User: How does a small helical binder grip a site where a few exposed nonpolar side chains sit among many charges? The target is the regulatory protein GemA from Desulfuromonadales, possibly a single domain of it.

Target: MATKKQIKLIHVVKGALNLDDDAYRDILATYGASSSKDLTPFKAAKLLADLEHKAEAAGVWKRRGAPGGKGKRPHNIEAGRYGRAAQLAKIEALLTVGGKPWGYADALAQRICKVDKVAWVPDDELYKLITALRKQAVREGWDLSGE

Starting binder: SRRRFRRLARKLKEILGELGDSVIELLEDEDVDGVIEFFFEYLEDQDDEESKEKALELAKEVAEYMLRNFGFLSDSQREKLRKFREKIEELANQ

Computed backbone of the complex, before any changes:
Amino acid sequence: MATKKQIKLIHVVKGALNLDDDAYRDILATYGASSSKDLTPFKAAKLLADLEHKAEAAGVWKRRGAPGGKGKRPHNIEAGRYGRAAQLAKIEALLTVGGKPWGYADALAQRICKVDKVAWVPDDELYKLITALRKQAVREGWDLSGE
Amino acid sequence: SRRRFRRLARKLKEILGELGDSVIELLEDEDVDGVIEFFFEYLEDQDDEESKEKALELAKEVAEYMLRNFGFLSDSQREKLRKFREKIEELANQ
Repeated sequence: MATKKQIKLIHVVKGALNLDDDAYRDILATYGASSSKDLTPFKAAKLLADLEHKAEAAGVWKRRGAPGGKGKRPHNIEAGRYGRAAQLAKIEALLTVGGKPWGYADALAQRICKVDKVAWVPDDELYKLITALRKQAVREGWDLSGE
Repeated sequence: SRRRFRRLARKLKEILGELGDSVIELLEDEDVDGVIEFFFEYLEDQDDEESKEKALELAKEVAEYMLRNFGFLSDSQREKLRKFREKIEELANQ
């Protein structure tokens, strides 16, 4: 069954979209449901994501944890409240100056932190990637004057 | 522990994206059946093998987390988790 939080958020976003009950029930029917509490947690999560996307596109909603919209940065930018976003921005800046794609940083994450993606590197280990990129900058002579 | 949960929650968000918040909530509620159901439906919804492979490995980690960290699992819940792990391993070998 959908969780209490899922049901609450679905109804909040329904209100933000100003969906009438008939429109809302038509949307529920595409998930095979007549009420949000009939949804599985998975289907409720999908419905909520779809409604939040629609509401964001309509300018009436701000998604929690939404990425910056470019698709190149890791999904967990919102963790920056603990310094993570600043560290990811530093990694991105170093990659840009060095002419390296995000895949280069993913390879460093594999070698140094034993995870496949920068997005999966723990907060307390991100500095290891920054250190490695700075060392590479020295080896290759990157122009860090704007850093 | 709290550190183990935070690490798992980060993986859930990174691999499952927005859907990962739902698994985190189910884990906080200790809803074993909800977590198992979520993963099977997620796996059926995936189109590509990379997403399926990552989800299978994540499901194995989540099952192990529940077995080790939920202090009041019934015998029935432990058996459900063992069967879940067995099915995940079977799917990973297909």

Advisor: It has to cover the nonpolar patches without burying unpaired charges. All structures and outcomes here are computed, not measured, so effects on binding are inferred from how the modelled complexes are rated.

User: The first step is F38Y/E41Y. Binder Phe38 rests on target Pro41 and Phe42. Binder Glu41 contacts target Thr40 and Phe42, hydrogen-bonding to the former, and forms a salt bridge with target Lys43. What happens?

Advisor: Predicted affinity falls sharply, and no reliable pose emerges. Losing the carboxylate or pressing a hydroxyl onto a nonpolar patch could be responsible. The starting design remains the baseline.

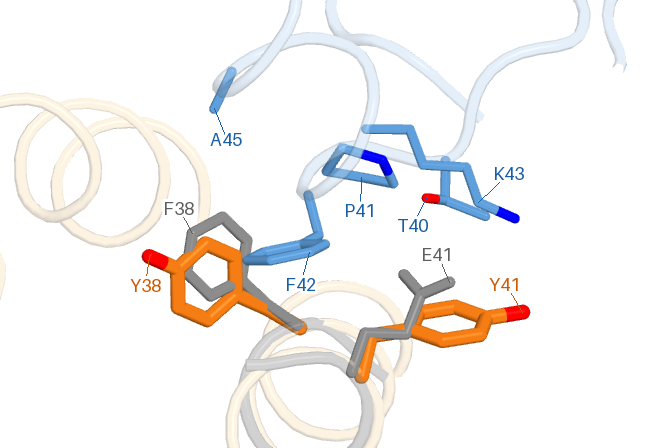
F38Y/E41Y overlaid on the baseline pose near target Thr40 to Lys43, with old side chains gray, new ones orange and target residues blue. Dashes in these pictures mark polar contacts in a single prediction; the description keeps to bonds found in a majority of the models.

User: And R10S? Binder Arg10 has no lasting contact with the target.

Advisor: It ranks about level, so the baseline stays. The pose shifts, but serine finds no steady partner either.

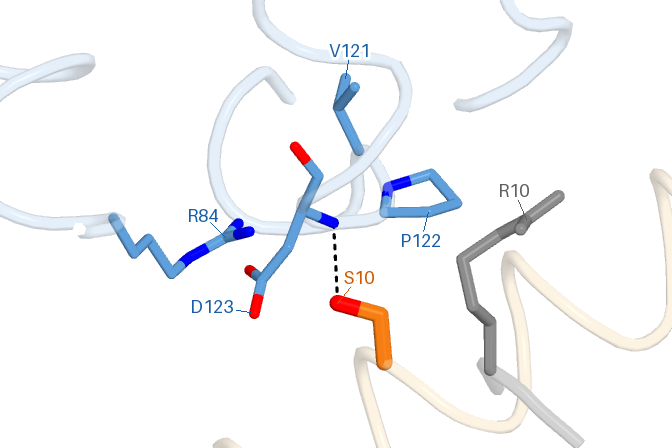
R10S with target Arg84, Pro122 and Asp123.

User: What about L19Q/E41D/Y42F/E64R? In the binder, Leu19 lies against target Ala45 and Lys46, Glu41 holds target Thr40 and Lys43, Tyr42 meets target Phe42, and Glu64 is free.

Advisor: Predicted binding is much weaker, with no dependable pose. Glutamine puts a polar group into a nonpolar contact and aspartate shortens the acid's reach; either might contribute.

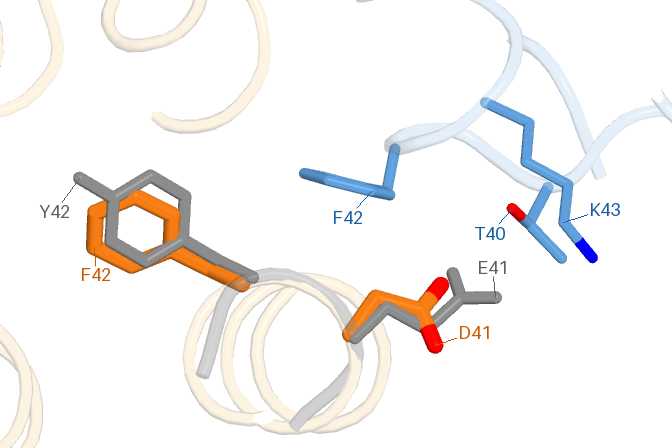
E41D/Y42F on the baseline pose, by target Thr40, Phe42 and Lys43.

User: Binder Gly34 touches nothing consistently. What does G34A do?

Advisor: The modelled interface improves, making this the baseline. The new methyl group sits on target Pro41, probably filling a gap, and alanine also suits a helix better than glycine. The pose shifts, giving up hydrogen bonds to target Thr3 and Gln6, while binder Ser22 reaches target Ala45 and binder Asp21 reaches target Arg64.

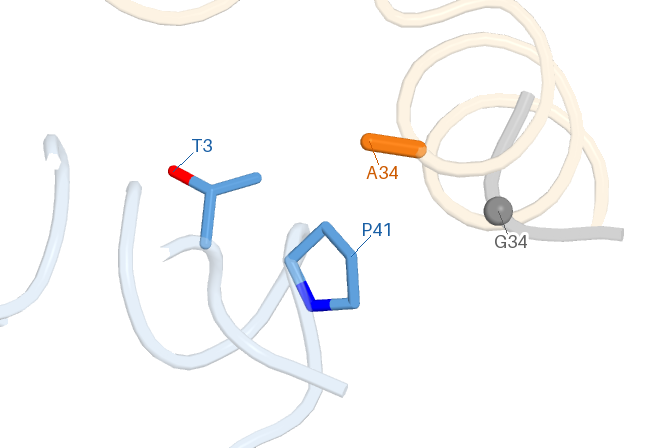
G34A with target Thr3 and Pro41.

User: Take L19I/E28D/F38I/D45H. Binder Leu19 and Phe38 together cover target Pro41, Phe42, Ala45 and Lys46. Binder Glu28 pairs with target Arg64, and binder Asp45 touches target Phe42.

Advisor: This ranks lower and is dropped. In a shifted pose, binder Ile19 and His45 still contact the patch, but Asp28 loses the salt bridge and Ile38 misses target Ala45. Shorter reach may explain the decline.

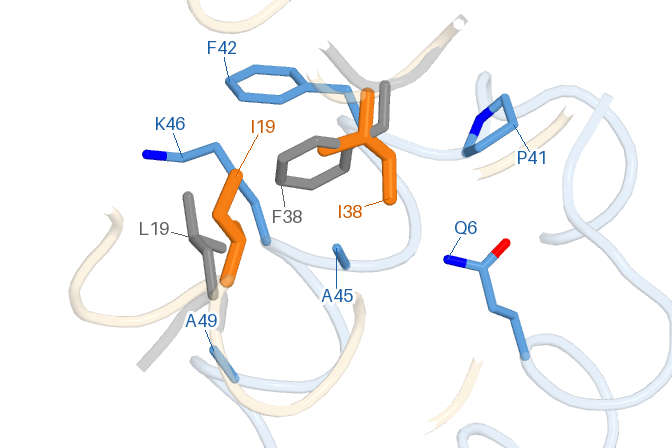
L19I/F38I with target Pro41, Phe42, Ala45 and Lys46.

User: How about E41F/Y42F? Both binder residues lean on target Phe42, and Glu41 also bonds to target Thr40 and Lys43.

Advisor: The modelled interface deteriorates badly, leaving no trustworthy pose. Phenylalanine cannot reproduce the glutamate's polar bonds, a plausible cause, though the tyrosine hydroxyl disappears too.

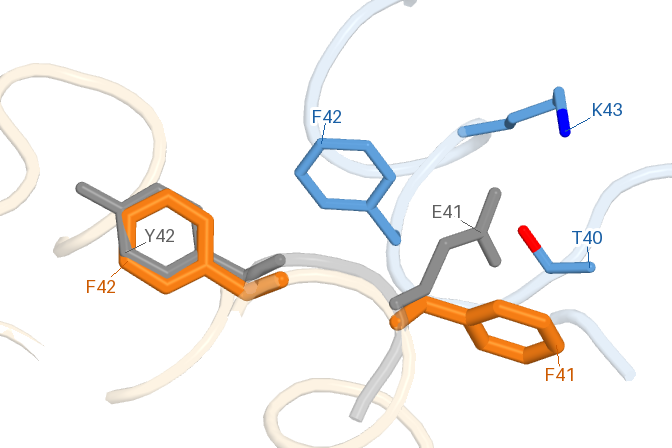
E41F/Y42F on the baseline pose, by target Thr40, Phe42 and Lys43.

User: Next is D21L/A34S/E37I/Y42F. Binder Asp21 pairs with target Arg64, and binder Ala34 and Glu37 touch target Pro41. Glu37 also hydrogen-bonds to the backbone of target Met1, while binder Tyr42 rests on target Phe42.

Advisor: It is expected to be a weaker binder. All four replacements keep a packing contact, but the salt bridge and hydrogen bond vanish, and binder Phe38 slips off target Pro41 and Ala45. Those losses may add up. A pose survives with Y42F here, which casts more suspicion on E41F in the previous step.

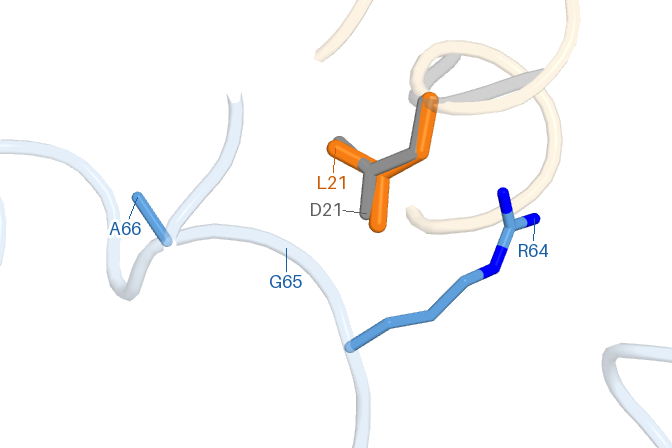
D21L beside target Arg64 to Ala66, with the old binder overlaid on the new pose.

User: And K13L/L19Q/A34G/D45E? Binder Lys13 grazes target Arg64 and Gly65, while binder Leu19, Ala34 and Asp45 line the patch from target Pro41 to Lys46.

Advisor: It ranks far lower and has no convincing placement. Removing the helpful methyl probably costs something, and L19Q again accompanies a lost pose, though it is never tested alone.

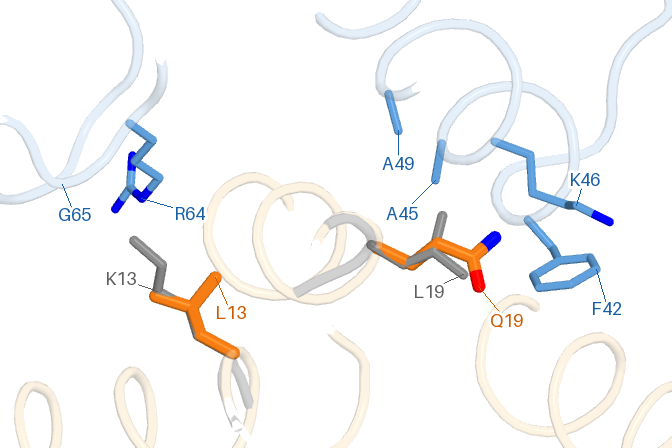
L19Q/K13L on the baseline pose, near target Ala45, Lys46, Arg64 and Gly65.

User: What of E18L/D21S/L26I/E41I? Binder Glu18, Asp21 and Glu41 form salt bridges with target Arg63, Arg64 and Lys43, respectively. Binder Leu26 brushes target Thr3 and Gln6.

Advisor: Predicted affinity falls steeply, and the docking is uncertain. Stripping several acids from a face that meets basic residues may be too much, but no single change can be blamed.

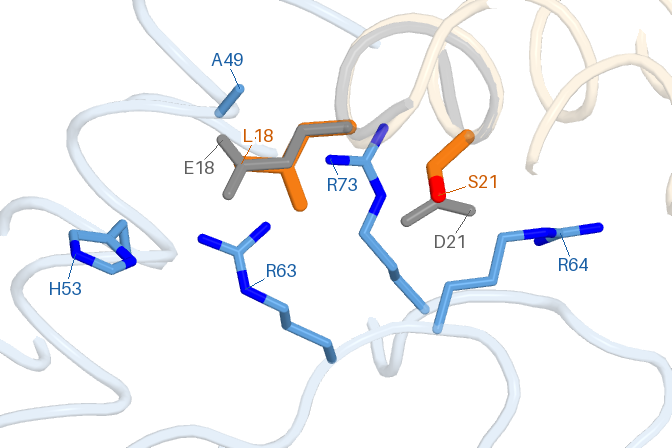
E18L/D21S on the baseline pose, near target Arg63 and Arg64.

User: How does S22M/A34E fare? Binder Ser22 sits against target Ala45, and binder Ala34 against target Pro41.

Advisor: Predicted binding is far weaker, without a reliable pose. Both changes enlarge small residues at close contacts, so crowding is a reasonable guess. Glutamate also brings charge up to a nonpolar ring.

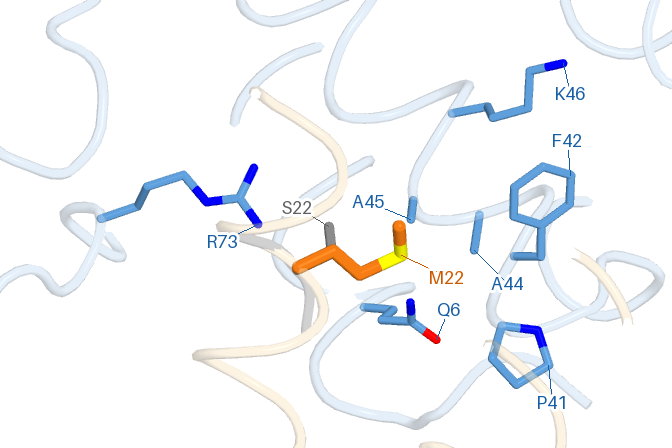
S22M on the baseline pose, by target Pro41, Phe42 and Ala45.

User: Binder Ile24 only skims target Arg64. What follows from I24Y?

Advisor: Predicted affinity is essentially unchanged, and the baseline stands. Tyrosine makes no lasting contact, suggesting that this position is peripheral.

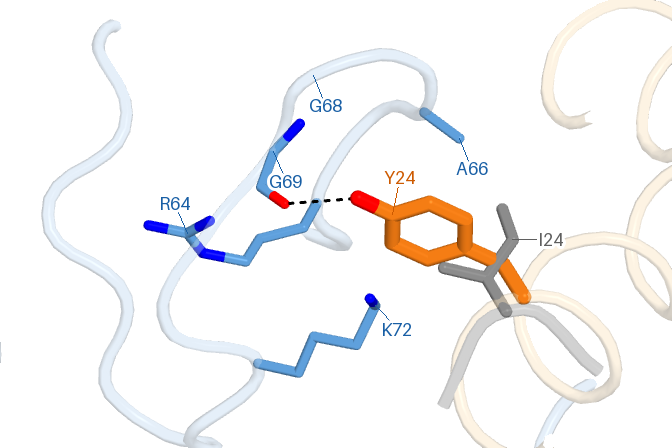
I24Y with target Arg64, Ala66 and Lys72.

User: Consider E18P/D21Y/I24V/S51R. Binder Glu18 and Asp21 pair with target Arg63 and Arg64, binder Ile24 skims that same Arg64, and binder Ser51 has no partner.

Advisor: Predicted affinity rises greatly, and this becomes the baseline. The pose shifts, and binder Pro18 settles against target Ala49 and Arg84. Binder Tyr21 lies on target Arg64 and hydrogen-bonds to its backbone, while binder Val24 is free.

Binder Arg51 hydrogen-bonds to the backbone of target Cys113, rests on target Pro122 and pairs with target Glu125. Binder Glu14 gains backbone-to-backbone hydrogen bonds with target Asp123 and Asp124. Engaging this acidic loop probably supplies a second anchor, though the four changes cannot be credited separately.

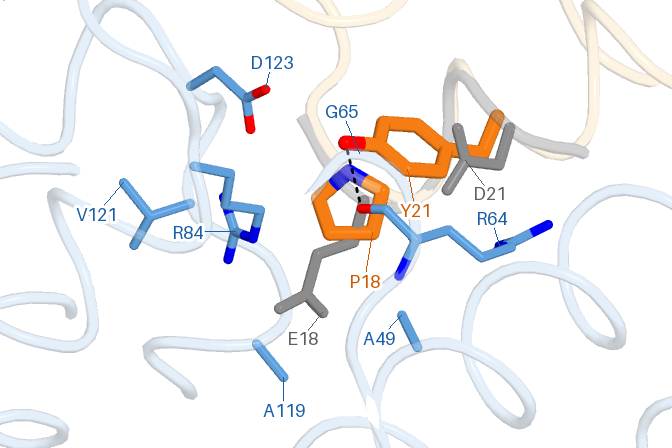
E18P/D21Y near target Ala49, Arg64 and Arg84, with the old binder overlaid on the new pose.

User: What about E25I/E41W/D45Y/D47E? Binder Glu25 and Asp45 pair with target Arg64 and Lys46. Binder Glu41 contacts target Thr40 and Phe42, and binder Asp47 touches target Lys114.

Advisor: The modelled interface deteriorates severely, and no credible pose remains. Bulky, uncharged groups replace three acids, presumably sacrificing polar bonds and crowding the area around target Phe42.

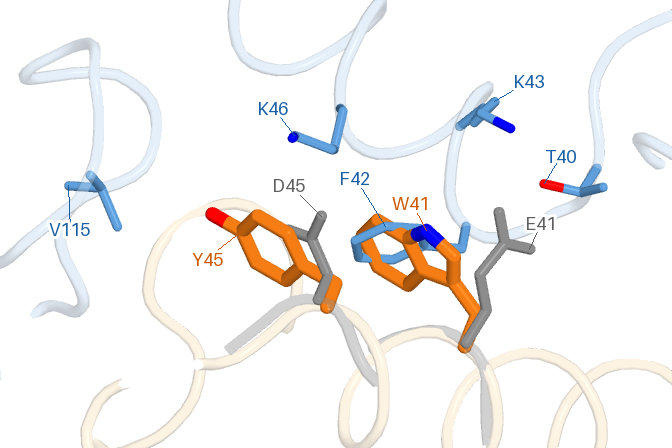
E41W/D45Y on the baseline pose, by target Thr40, Phe42, Lys43 and Lys46.

User: And Y21N/E25D? Both binder residues engage target Arg64, Tyr21 through packing and a hydrogen bond, Glu25 through a salt bridge.

Advisor: This is expected to be a stronger binder and takes over as the baseline. Binder Asn21 has no steady contact, but binder Asp25 pairs with target Lys5, and binder Lys13 gains a salt bridge to target Asp123. These pairings may outweigh the hold on Arg64, and the tyrosine appears dispensable.

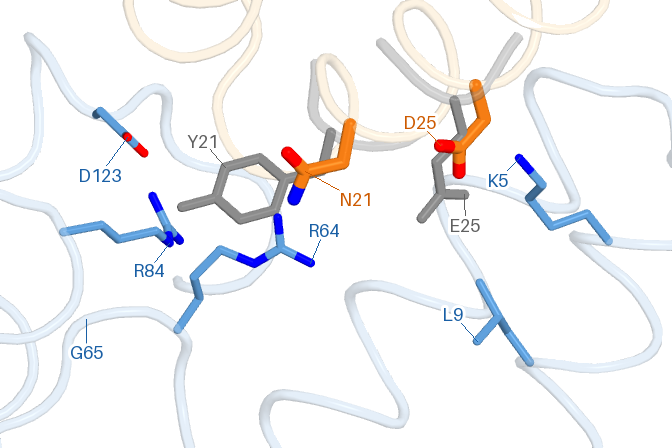
E25D/Y21N with target Lys5, Arg64 and Asp123.

User: What does K13L/P18L do? Binder Lys13 pairs with target Asp123, and binder Pro18 rests on target Arg84.

Advisor: Predicted binding is weaker. Binder Leu18 spreads over target Ala49, His53, Arg84 and Ala119, with a backbone hydrogen bond to the last. However, binder Leu13 only grazes the target, and binder Asp47 leaves target Lys114. Losing the salt bridge, or proline's rigidity, may cost more than the added packing returns.

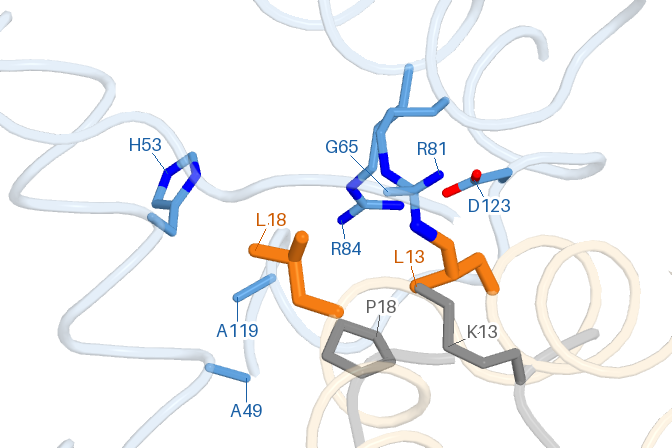
P18L/K13L with target Ala49, His53, Arg84, Ala119 and Asp123.

User: Which design is best overall, and what does this target want?

Advisor: The best carries E18P/D21N/I24V/E25D/G34A/S51R. It ranks far above the start and has a confidently predicted interface.

Final binder: SRRRFRRLARKLKEILGPLGNSVVDLLEDEDVDAVIEFFFEYLEDQDDEERKEKALELAKEVAEYMLRNFGFLSDSQREKLRKFREKIEELANQ

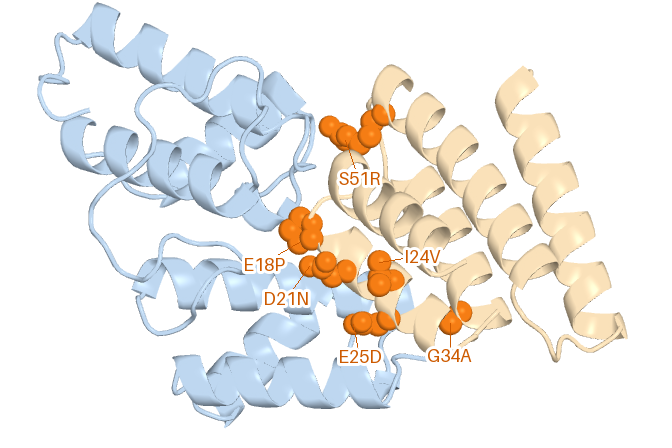
The whole final complex, target pale blue and binder pale orange, with side chains that differ from the start as orange spheres.

The predictions favor covering the target's Pro41, Phe42 and Ala45 patch with nonpolar Leu19, aromatic Phe38 and Tyr42, and small Ser22 and Ala34 from the binder. Only alanine's benefit is shown by a lone change.

Around that patch, they favor matched charges. Binder Glu41 meets target Thr40 and Lys43, binder Asp45 meets target Lys46, and binder Asp25 and Glu28 meet target Lys5. Binder Lys13, Arg51 and Lys54 face the target's acidic Asp123 to Glu125 loop, with binder Pro18 against target Arg84 nearby.

In the binder, they argue against a polar residue at 19, bulk at 22 or 34, and trading paired charges for hydrophobic groups. Every variant replacing binder Glu41 loses its pose, although each carries other changes too.